Side-chain variants of a minibinder against a bacterial DUF3800 domain-containing protein

A surface that mixes leucines and tyrosines with lysines, arginines and exposed loop backbone is chemically awkward, because a partner has to cover the greasy parts without stranding polar groups away from water. That was the problem facing a 91-residue helical minibinder on its target, a bacterial DUF3800 domain-containing protein. The structures and binding outcomes here were all predictions, with no measurements behind them.

Target sequence: MFVFLDESGDLGFDFTKGGTSRFFVITILVVENYEDRVRLFKAVERTIKNKVRKGKKGKSLEIELKGAKTSVSVKAYFFRQLDNVKFQIYSLVLNKARVYDALQENQAKLYNYIARLLIQKCPFQKAKNKVILTLDKSKDQEGIKDFNRYLLLQLQSSIPVSKPVEIFHVASHENKGIQAADLFSRGIFRKHERKDMEWYHQFRGRIKFEDVYLK

Starting binder: GEEEYFRRKLREAREDVRRLEERVRRGGGTRRLREKLELAEQFLRNFERAFERYRRGLLSPEQREVLKEALDDLAFFFIAAANDLEPEIAR

In the starting model, the binder's third helix ran along the site, with its second helix alongside. Each variant was made from, and compared with, the best design at that point, called the parent sequence.

The combination p.Phe76Val + p.Phe77Ile + p.Ile79Tyr + p.Ala80Val was predicted to be strongly detrimental to binding relative to the parent sequence. On the third helix, Phe76 had rested against target Leu103, Lys109 and Leu110, Phe77 against Tyr113 and Tyr150, and both Ile79 and Ala80 against Leu103. The variant could not be placed reliably. Losing both rings was a plausible cause, though no mutation was isolated.

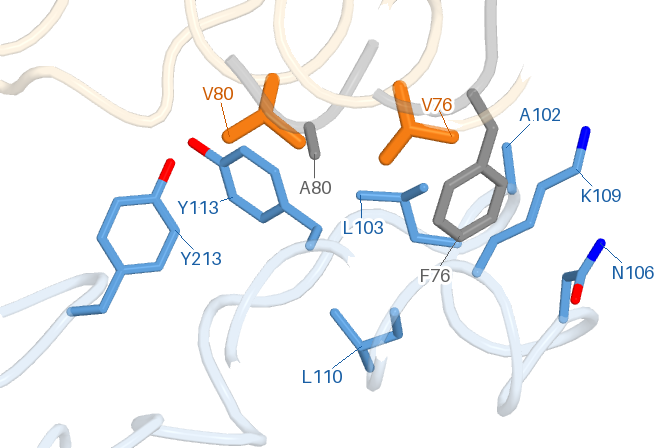
Close-up of p.Phe76Val + p.Ala80Val, with old side chains gray, new ones orange, and target residues, including Leu103, Leu110 and Tyr113, blue. Throughout, dashed lines are the polar contacts of just the one model drawn; the text counts only contacts that most of the models share.

For the p.Asn83Gln variant, the computed strength of binding shrank sharply. Binder Asn83, late in the third helix, had hydrogen-bonded to the backbone of target Arg98 and Tyr100 while nestling against Val99, Leu103 and Leu214. Glutamine carries the same amide one methylene farther out, which probably spoiled that fit, although there was no dependable model of the complex to confirm it.

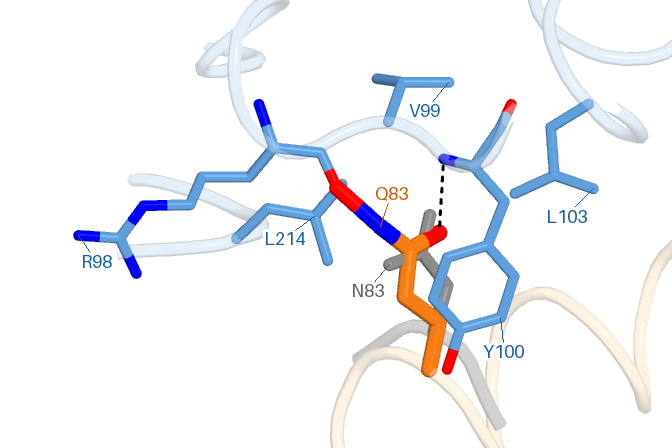
The p.Asn83Gln mutation beside target Arg98, Val99, Tyr100, Leu103 and Leu214.

With p.Phe76Ile + p.Phe77Leu, the direction of predicted binding was steeply downward. The binder's position became uncertain, even though both replacements were hydrophobic. The target surface from Leu103 across to Tyr150 therefore seemed to need the size or flat shape of at least one phenyl ring.

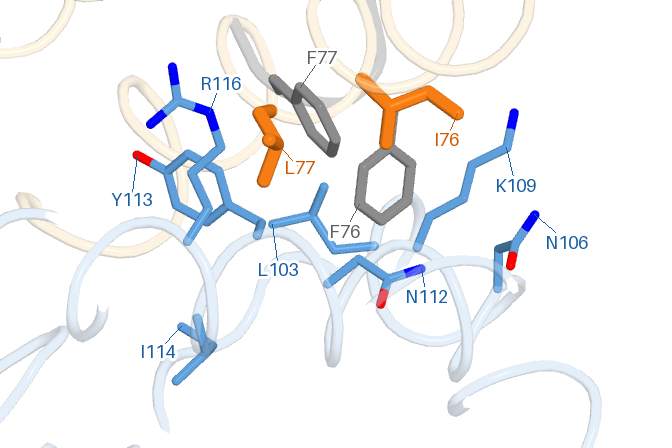
The p.Phe76Ile + p.Phe77Leu variant laid onto the parent's pose, near target Leu103, Lys109 and Tyr113.

Put simply, p.Val66Met was expected to make the binder stick less tightly. Val66, early in the third helix, had sat against target Arg149 and Leu153. No clear arrangement emerged for methionine, and a compact branched side chain may have suited this spot better than a long, flexible one.

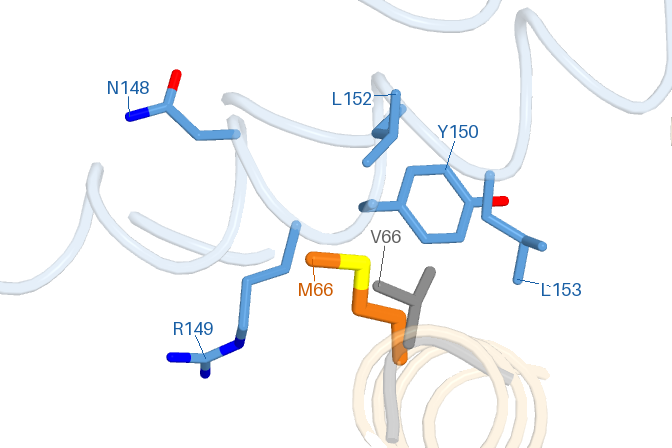
The p.Val66Met mutation with target Arg149, Tyr150 and Leu153.

The pair p.Leu39Trp + p.Asp84Ile was computed to be detrimental to binding. Leu39, on the second helix, had touched target Leu117, and binder Asp84 had leaned on target Tyr213. One mutation added considerable bulk and the other removed a charge, but without a trustworthy complex neither could be singled out.

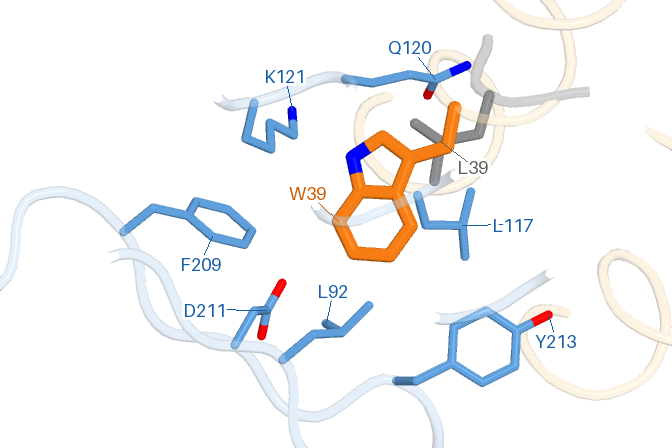
The p.Leu39Trp mutation near target Leu117, Gln120, Lys121 and Tyr213.

For p.Phe77Met + p.Ala81Tyr + p.Ala82Trp + p.Asn83Trp, modelled binding strength fell a long way. Binder Ala81 had only grazed target Tyr113 and Tyr213, as Ala82 had grazed target Tyr100. The variant put large aromatics on consecutive positions while surrendering the Phe77 ring and the Asn83 amide. Any of these changes might explain why it found no settled binding mode.

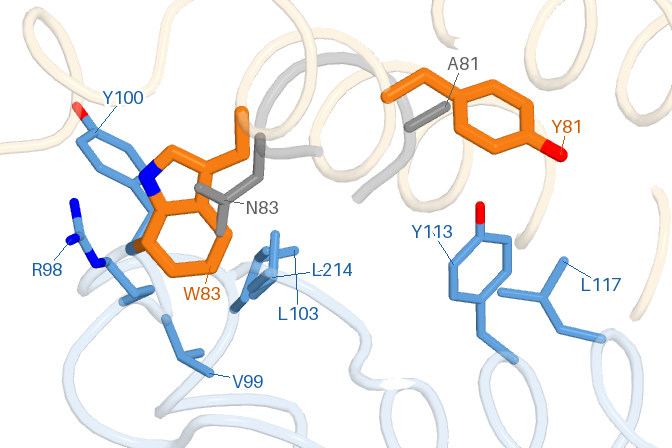
The p.Asn83Trp + p.Ala81Tyr mutations with target Arg98, Tyr100, Tyr113 and Leu214.

Predicted binding also headed far downward with p.Asn46Ser + p.Asn83Asp. Asn46, on the second helix, had lain against target Ser157 and made a backbone hydrogen bond to it. At binder position 83, aspartate kept asparagine's shape but offered a charge in place of a hydrogen-bond donor, probably a poor trade beside backbone carbonyls. The variant's placement was unreliable, however, and the serine may have contributed.

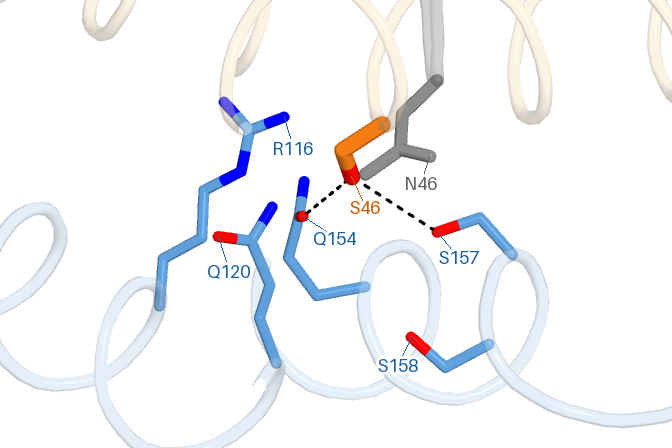
The p.Asn46Ser mutation near target Gln154, Ser157 and Ser158.

In plain terms, p.Pro87Val was predicted to make the binder stick much more tightly. Pro87, near the end of the third helix, had contacted target Arg98, and valine kept that contact while also reaching Leu214. Elsewhere, binder Phe47 came to rest on target Arg116, and binder Glu86 lost its hydrogen bond and packing with target Tyr100. Proline lacks the backbone NH that a helix uses for hydrogen bonding, so a more regular final turn may have helped along with the added apolar contact. This variant became the parent sequence.

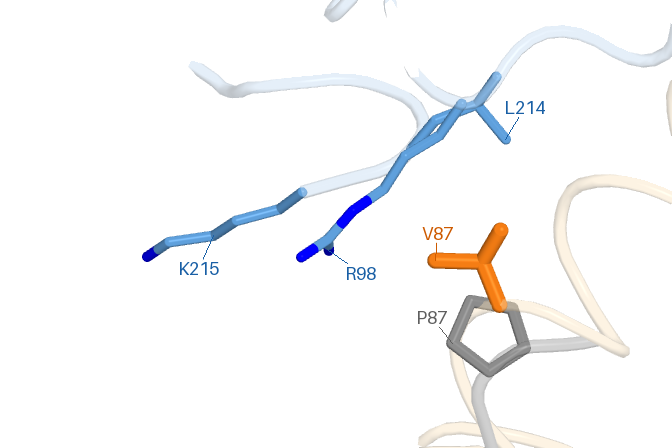
The p.Pro87Val mutation beside target Arg98, Leu214 and Lys215.

Relative to that new parent, p.Leu39Ile + p.Glu69Arg + p.Ala82Leu + p.Asp84Pro was expected to be severely detrimental to binding. Binder Glu69 had been close to the like-charged target Asp146, so arginine looked chemically reasonable there. Proline, though, replaced a residue touching target Tyr213 and could have distorted the third helix. It was only a suspect, since the mutations came together and gave no credible complex.

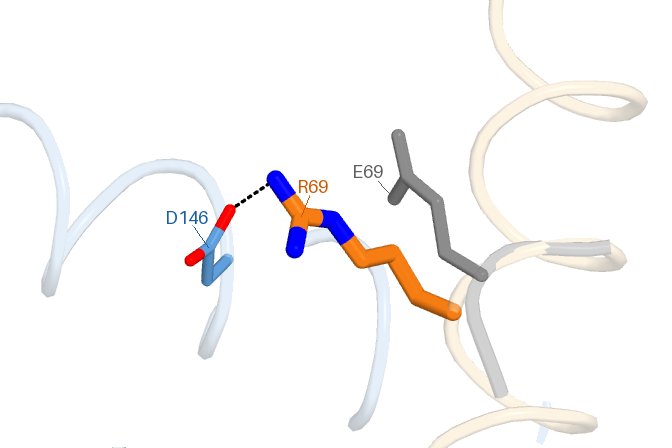
The p.Glu69Arg mutation with target Asp146.

For the p.Ala81Trp + p.Asn83Ile variant, predicted affinity dropped heavily. Isoleucine's side chain could not reproduce the hydrogen bonds to the backbone of target Arg98 and Tyr100, and tryptophan may have been too large where alanine had just brushed target Tyr113 and Tyr213. The new contacts were too uncertain to read.

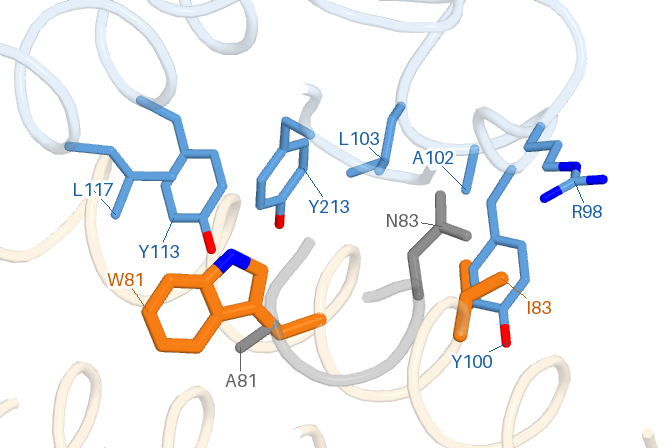
The p.Asn83Ile + p.Ala81Trp variant laid onto the parent's pose, near target Arg98, Tyr100, Tyr113 and Tyr213.

With p.Ile79Lys, computed binding moved in neither direction to any real degree. Lysine lay against target Leu103 as isoleucine had, presumably using its methylenes as the apolar surface. Binder Arg91 also came near the like-charged target Lys215. The mutation was not carried forward.

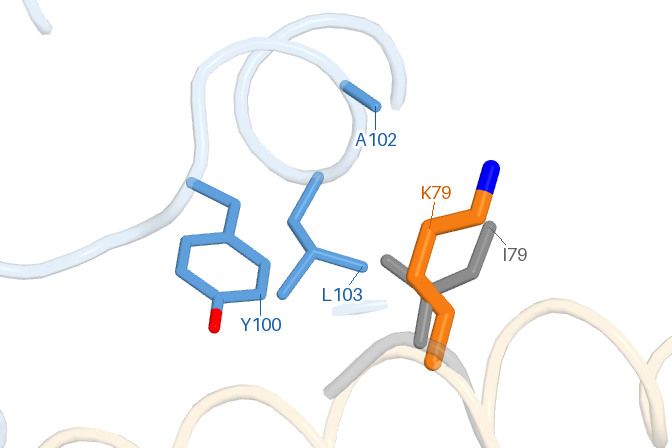
The p.Ile79Lys mutation beside target Tyr100, Ala102 and Leu103.

Put simply, p.Leu67Phe + p.Glu69Arg left the modelled binder sticking about as tightly as before. Phenylalanine, like leucine, hardly reached target Leu153. Binder Arg69 packed against target Arg149, exchanging a like-charge approach to Asp146 for one to that arginine. With both charges nearby on the target, neither sign seemed to have a clear advantage, and the parent sequence was retained.

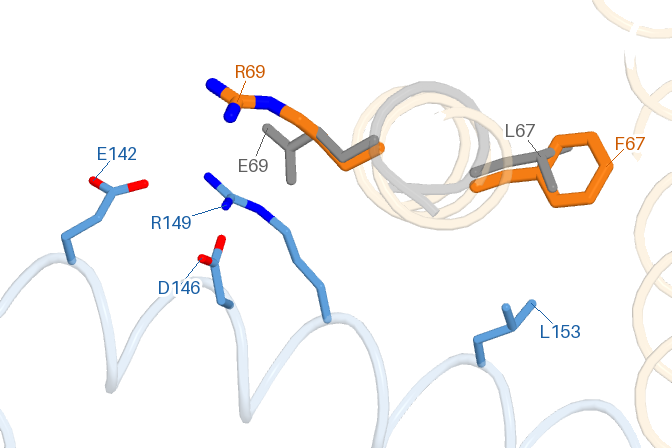
The p.Glu69Arg + p.Leu67Phe mutations with target Glu142, Asp146, Arg149 and Leu153.

The pair p.Ala80Leu + p.Asn83Arg was predicted to be beneficial for binding. Leu80 added target Leu110 to alanine's contacts with Leu103 and Tyr113, but lost the backbone hydrogen bond to Tyr213. Arg83 still bonded to the backbone of target Arg98, though no longer to that of Tyr100.

Farther off, binder Arg32 and Lys36 formed salt bridges with target Asp211, and Lys36 bonded to the backbone of target Val212. Binder Ile79 left target Leu103, while Asp84 and Val87 left target Leu214. The gain may thus have reflected a reseating of the binder as much as either side chain. Both mutations entered the parent sequence.

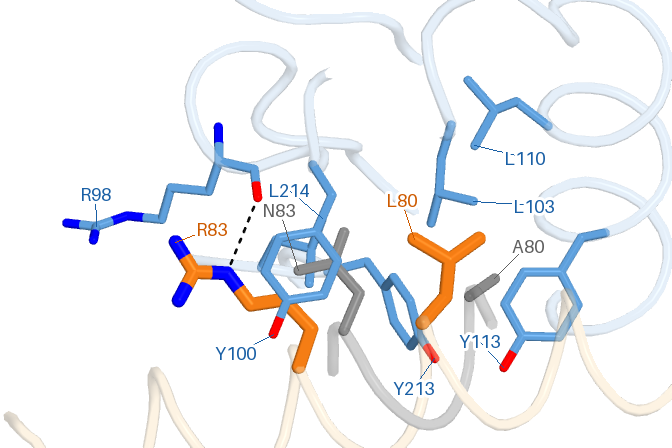
The p.Asn83Arg + p.Ala80Leu mutations among target Arg98, Tyr100, Leu103, Leu110 and Tyr113.

For p.Leu39Asp + p.Phe47Asn + p.Leu80Ala + p.Arg83Asn, the computed strength of binding grew. In the parent, Leu39 had touched target Lys121 and Tyr213 and made a backbone hydrogen bond to Gln120. Asp39 instead formed a salt bridge with target Arg116, against which binder Phe47 had been lying, while Asn47 only skimmed target Leu153. The restored Ala80 and Asn83 recovered their hydrogen bonds to target Tyr213 and Tyr100. Binder Phe77 gained packing on target Asn112 and Tyr150, and Ile79 on Leu103, whereas binder Lys36 and Gln42 lost polar contacts.

Because positions 80 and 83 had reverted, this design differed from the p.Pro87Val parent only at 39 and 47. That pair therefore carried the net improvement, plausibly by giving target Arg116 a carboxylate partner. The variant became the parent sequence.

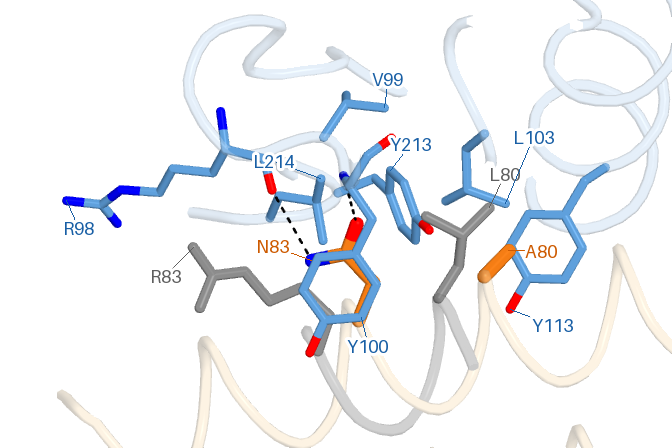
The p.Arg83Asn + p.Leu80Ala mutations among target Arg98, Tyr100, Leu103, Tyr113 and Tyr213.

With p.Phe76Val + p.Ile79Tyr + p.Ala81Ser + p.Asp84Asn, the direction of predicted binding was downward. Tyr79 reached target Tyr100, Ser81 hydrogen-bonded to target Tyr113 and Tyr213, and Asn84 bonded to the backbone of target Leu214. Val76, however, kept only target Lys109, losing Leu103, Asn106 and Leu110. Binder Phe77 also withdrew from target Asn112 and Tyr150, and Asp39 switched from target Arg116 to Lys121. The new hydrogen bonds apparently did not repay those losses.

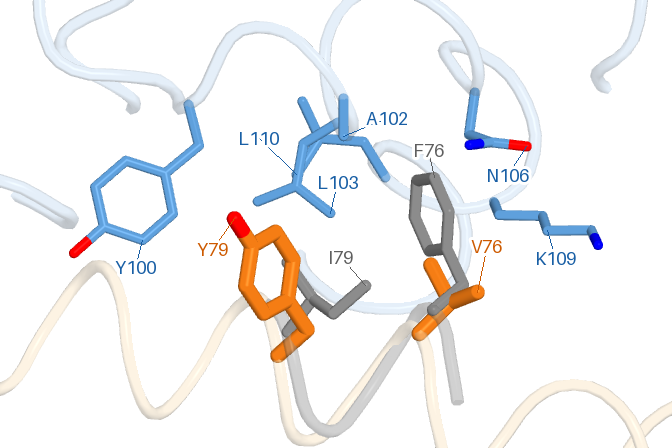
The p.Phe76Val + p.Ile79Tyr mutations with target Tyr100, Leu103, Asn106, Lys109 and Leu110.

In short, p.Asn47Gln + p.Ala80Gly + p.Ala82Pro + p.Asp84Asn was expected to make the binder hold on far less tightly. Glycine removed the methyl group that had sat against target Leu103 and Tyr113, and both glycine and proline tend to destabilize helices. A weakened third helix was a reasonable guess, but the variant yielded no convincing bound structure.

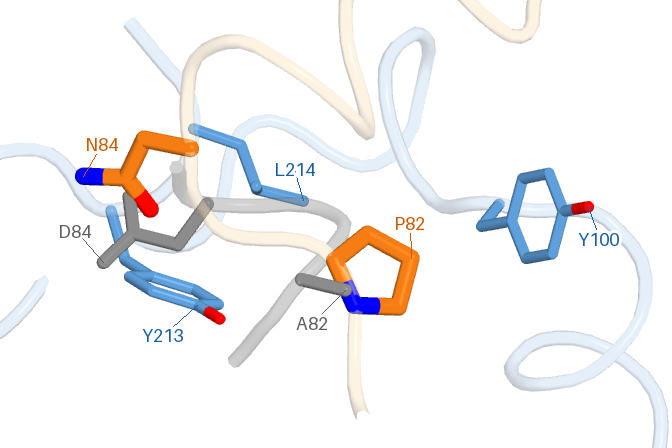
The p.Asp84Asn + p.Ala82Pro mutations near target Tyr100, Tyr213 and Leu214.

The mutation p.Asp39Glu was predicted to be detrimental to binding relative to the parent sequence. The charge was unchanged, but the longer side chain paired with target Lys121 instead of Arg116. This suggested that the reach and partner of the carboxylate mattered, beyond simply having a salt bridge.

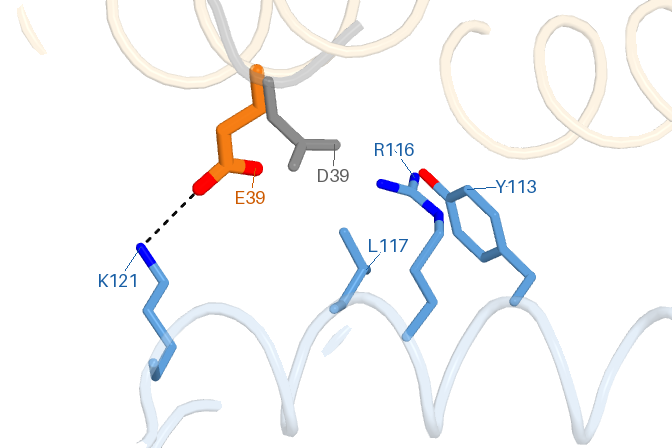
The p.Asp39Glu mutation with target Tyr113, Arg116, Leu117 and Lys121.

The best design overall carried p.Leu39Asp + p.Phe47Asn + p.Pro87Val. It had a confidently modelled interface and was predicted to bind far better than the starting binder.

Final binder: GEEEYFRRKLREAREDVRRLEERVRRGGGTRRLREKLEDAEQFLRNNERAFERYRRGLLSPEQREVLKEALDDLAFFFIAAANDLEVEIAR

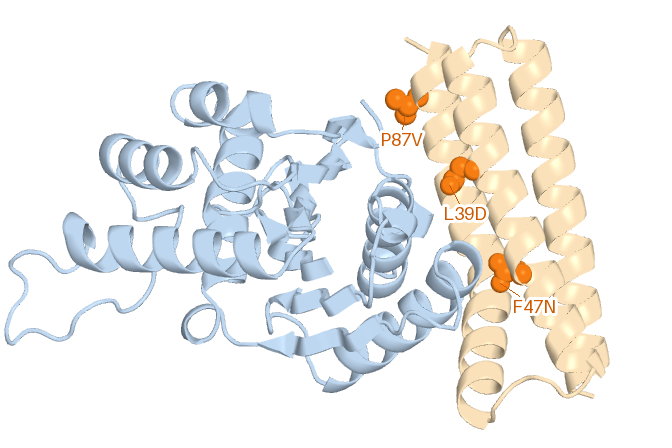
The whole final complex, with the target pale blue, the binder pale orange and the side chains that differ from the start as orange spheres.

Taken together, the predictions favored an unbroken third helix with Phe76 and Phe77 covering the target's Leu103, Leu110, Tyr113 and Tyr150. They favored valine at binder positions 66 and 87, against target Leu153 and Leu214 respectively, and Ala80 with an Asn83 that hydrogen-bonded to the target's loop backbone. Leucine and arginine together were a workable alternative at 80 and 83. On the second helix, they preferred the short Asp39 facing target Arg116, accompanied by Asn47. Salt bridges from binder Arg32 and Asp73 to target Asp211 and Lys109 were present but never tested by mutation, while positions 67, 69 and 79 tolerated some change.

The predictions disfavored glutamine at binder position 83, methionine at 66 and glutamate at 39. On the weaker evidence of combined mutations, they also argued against aliphatic replacements for the phenylalanines, large aromatics at 81, aspartate or hydrophobic residues at 83, and proline or glycine within the third helix.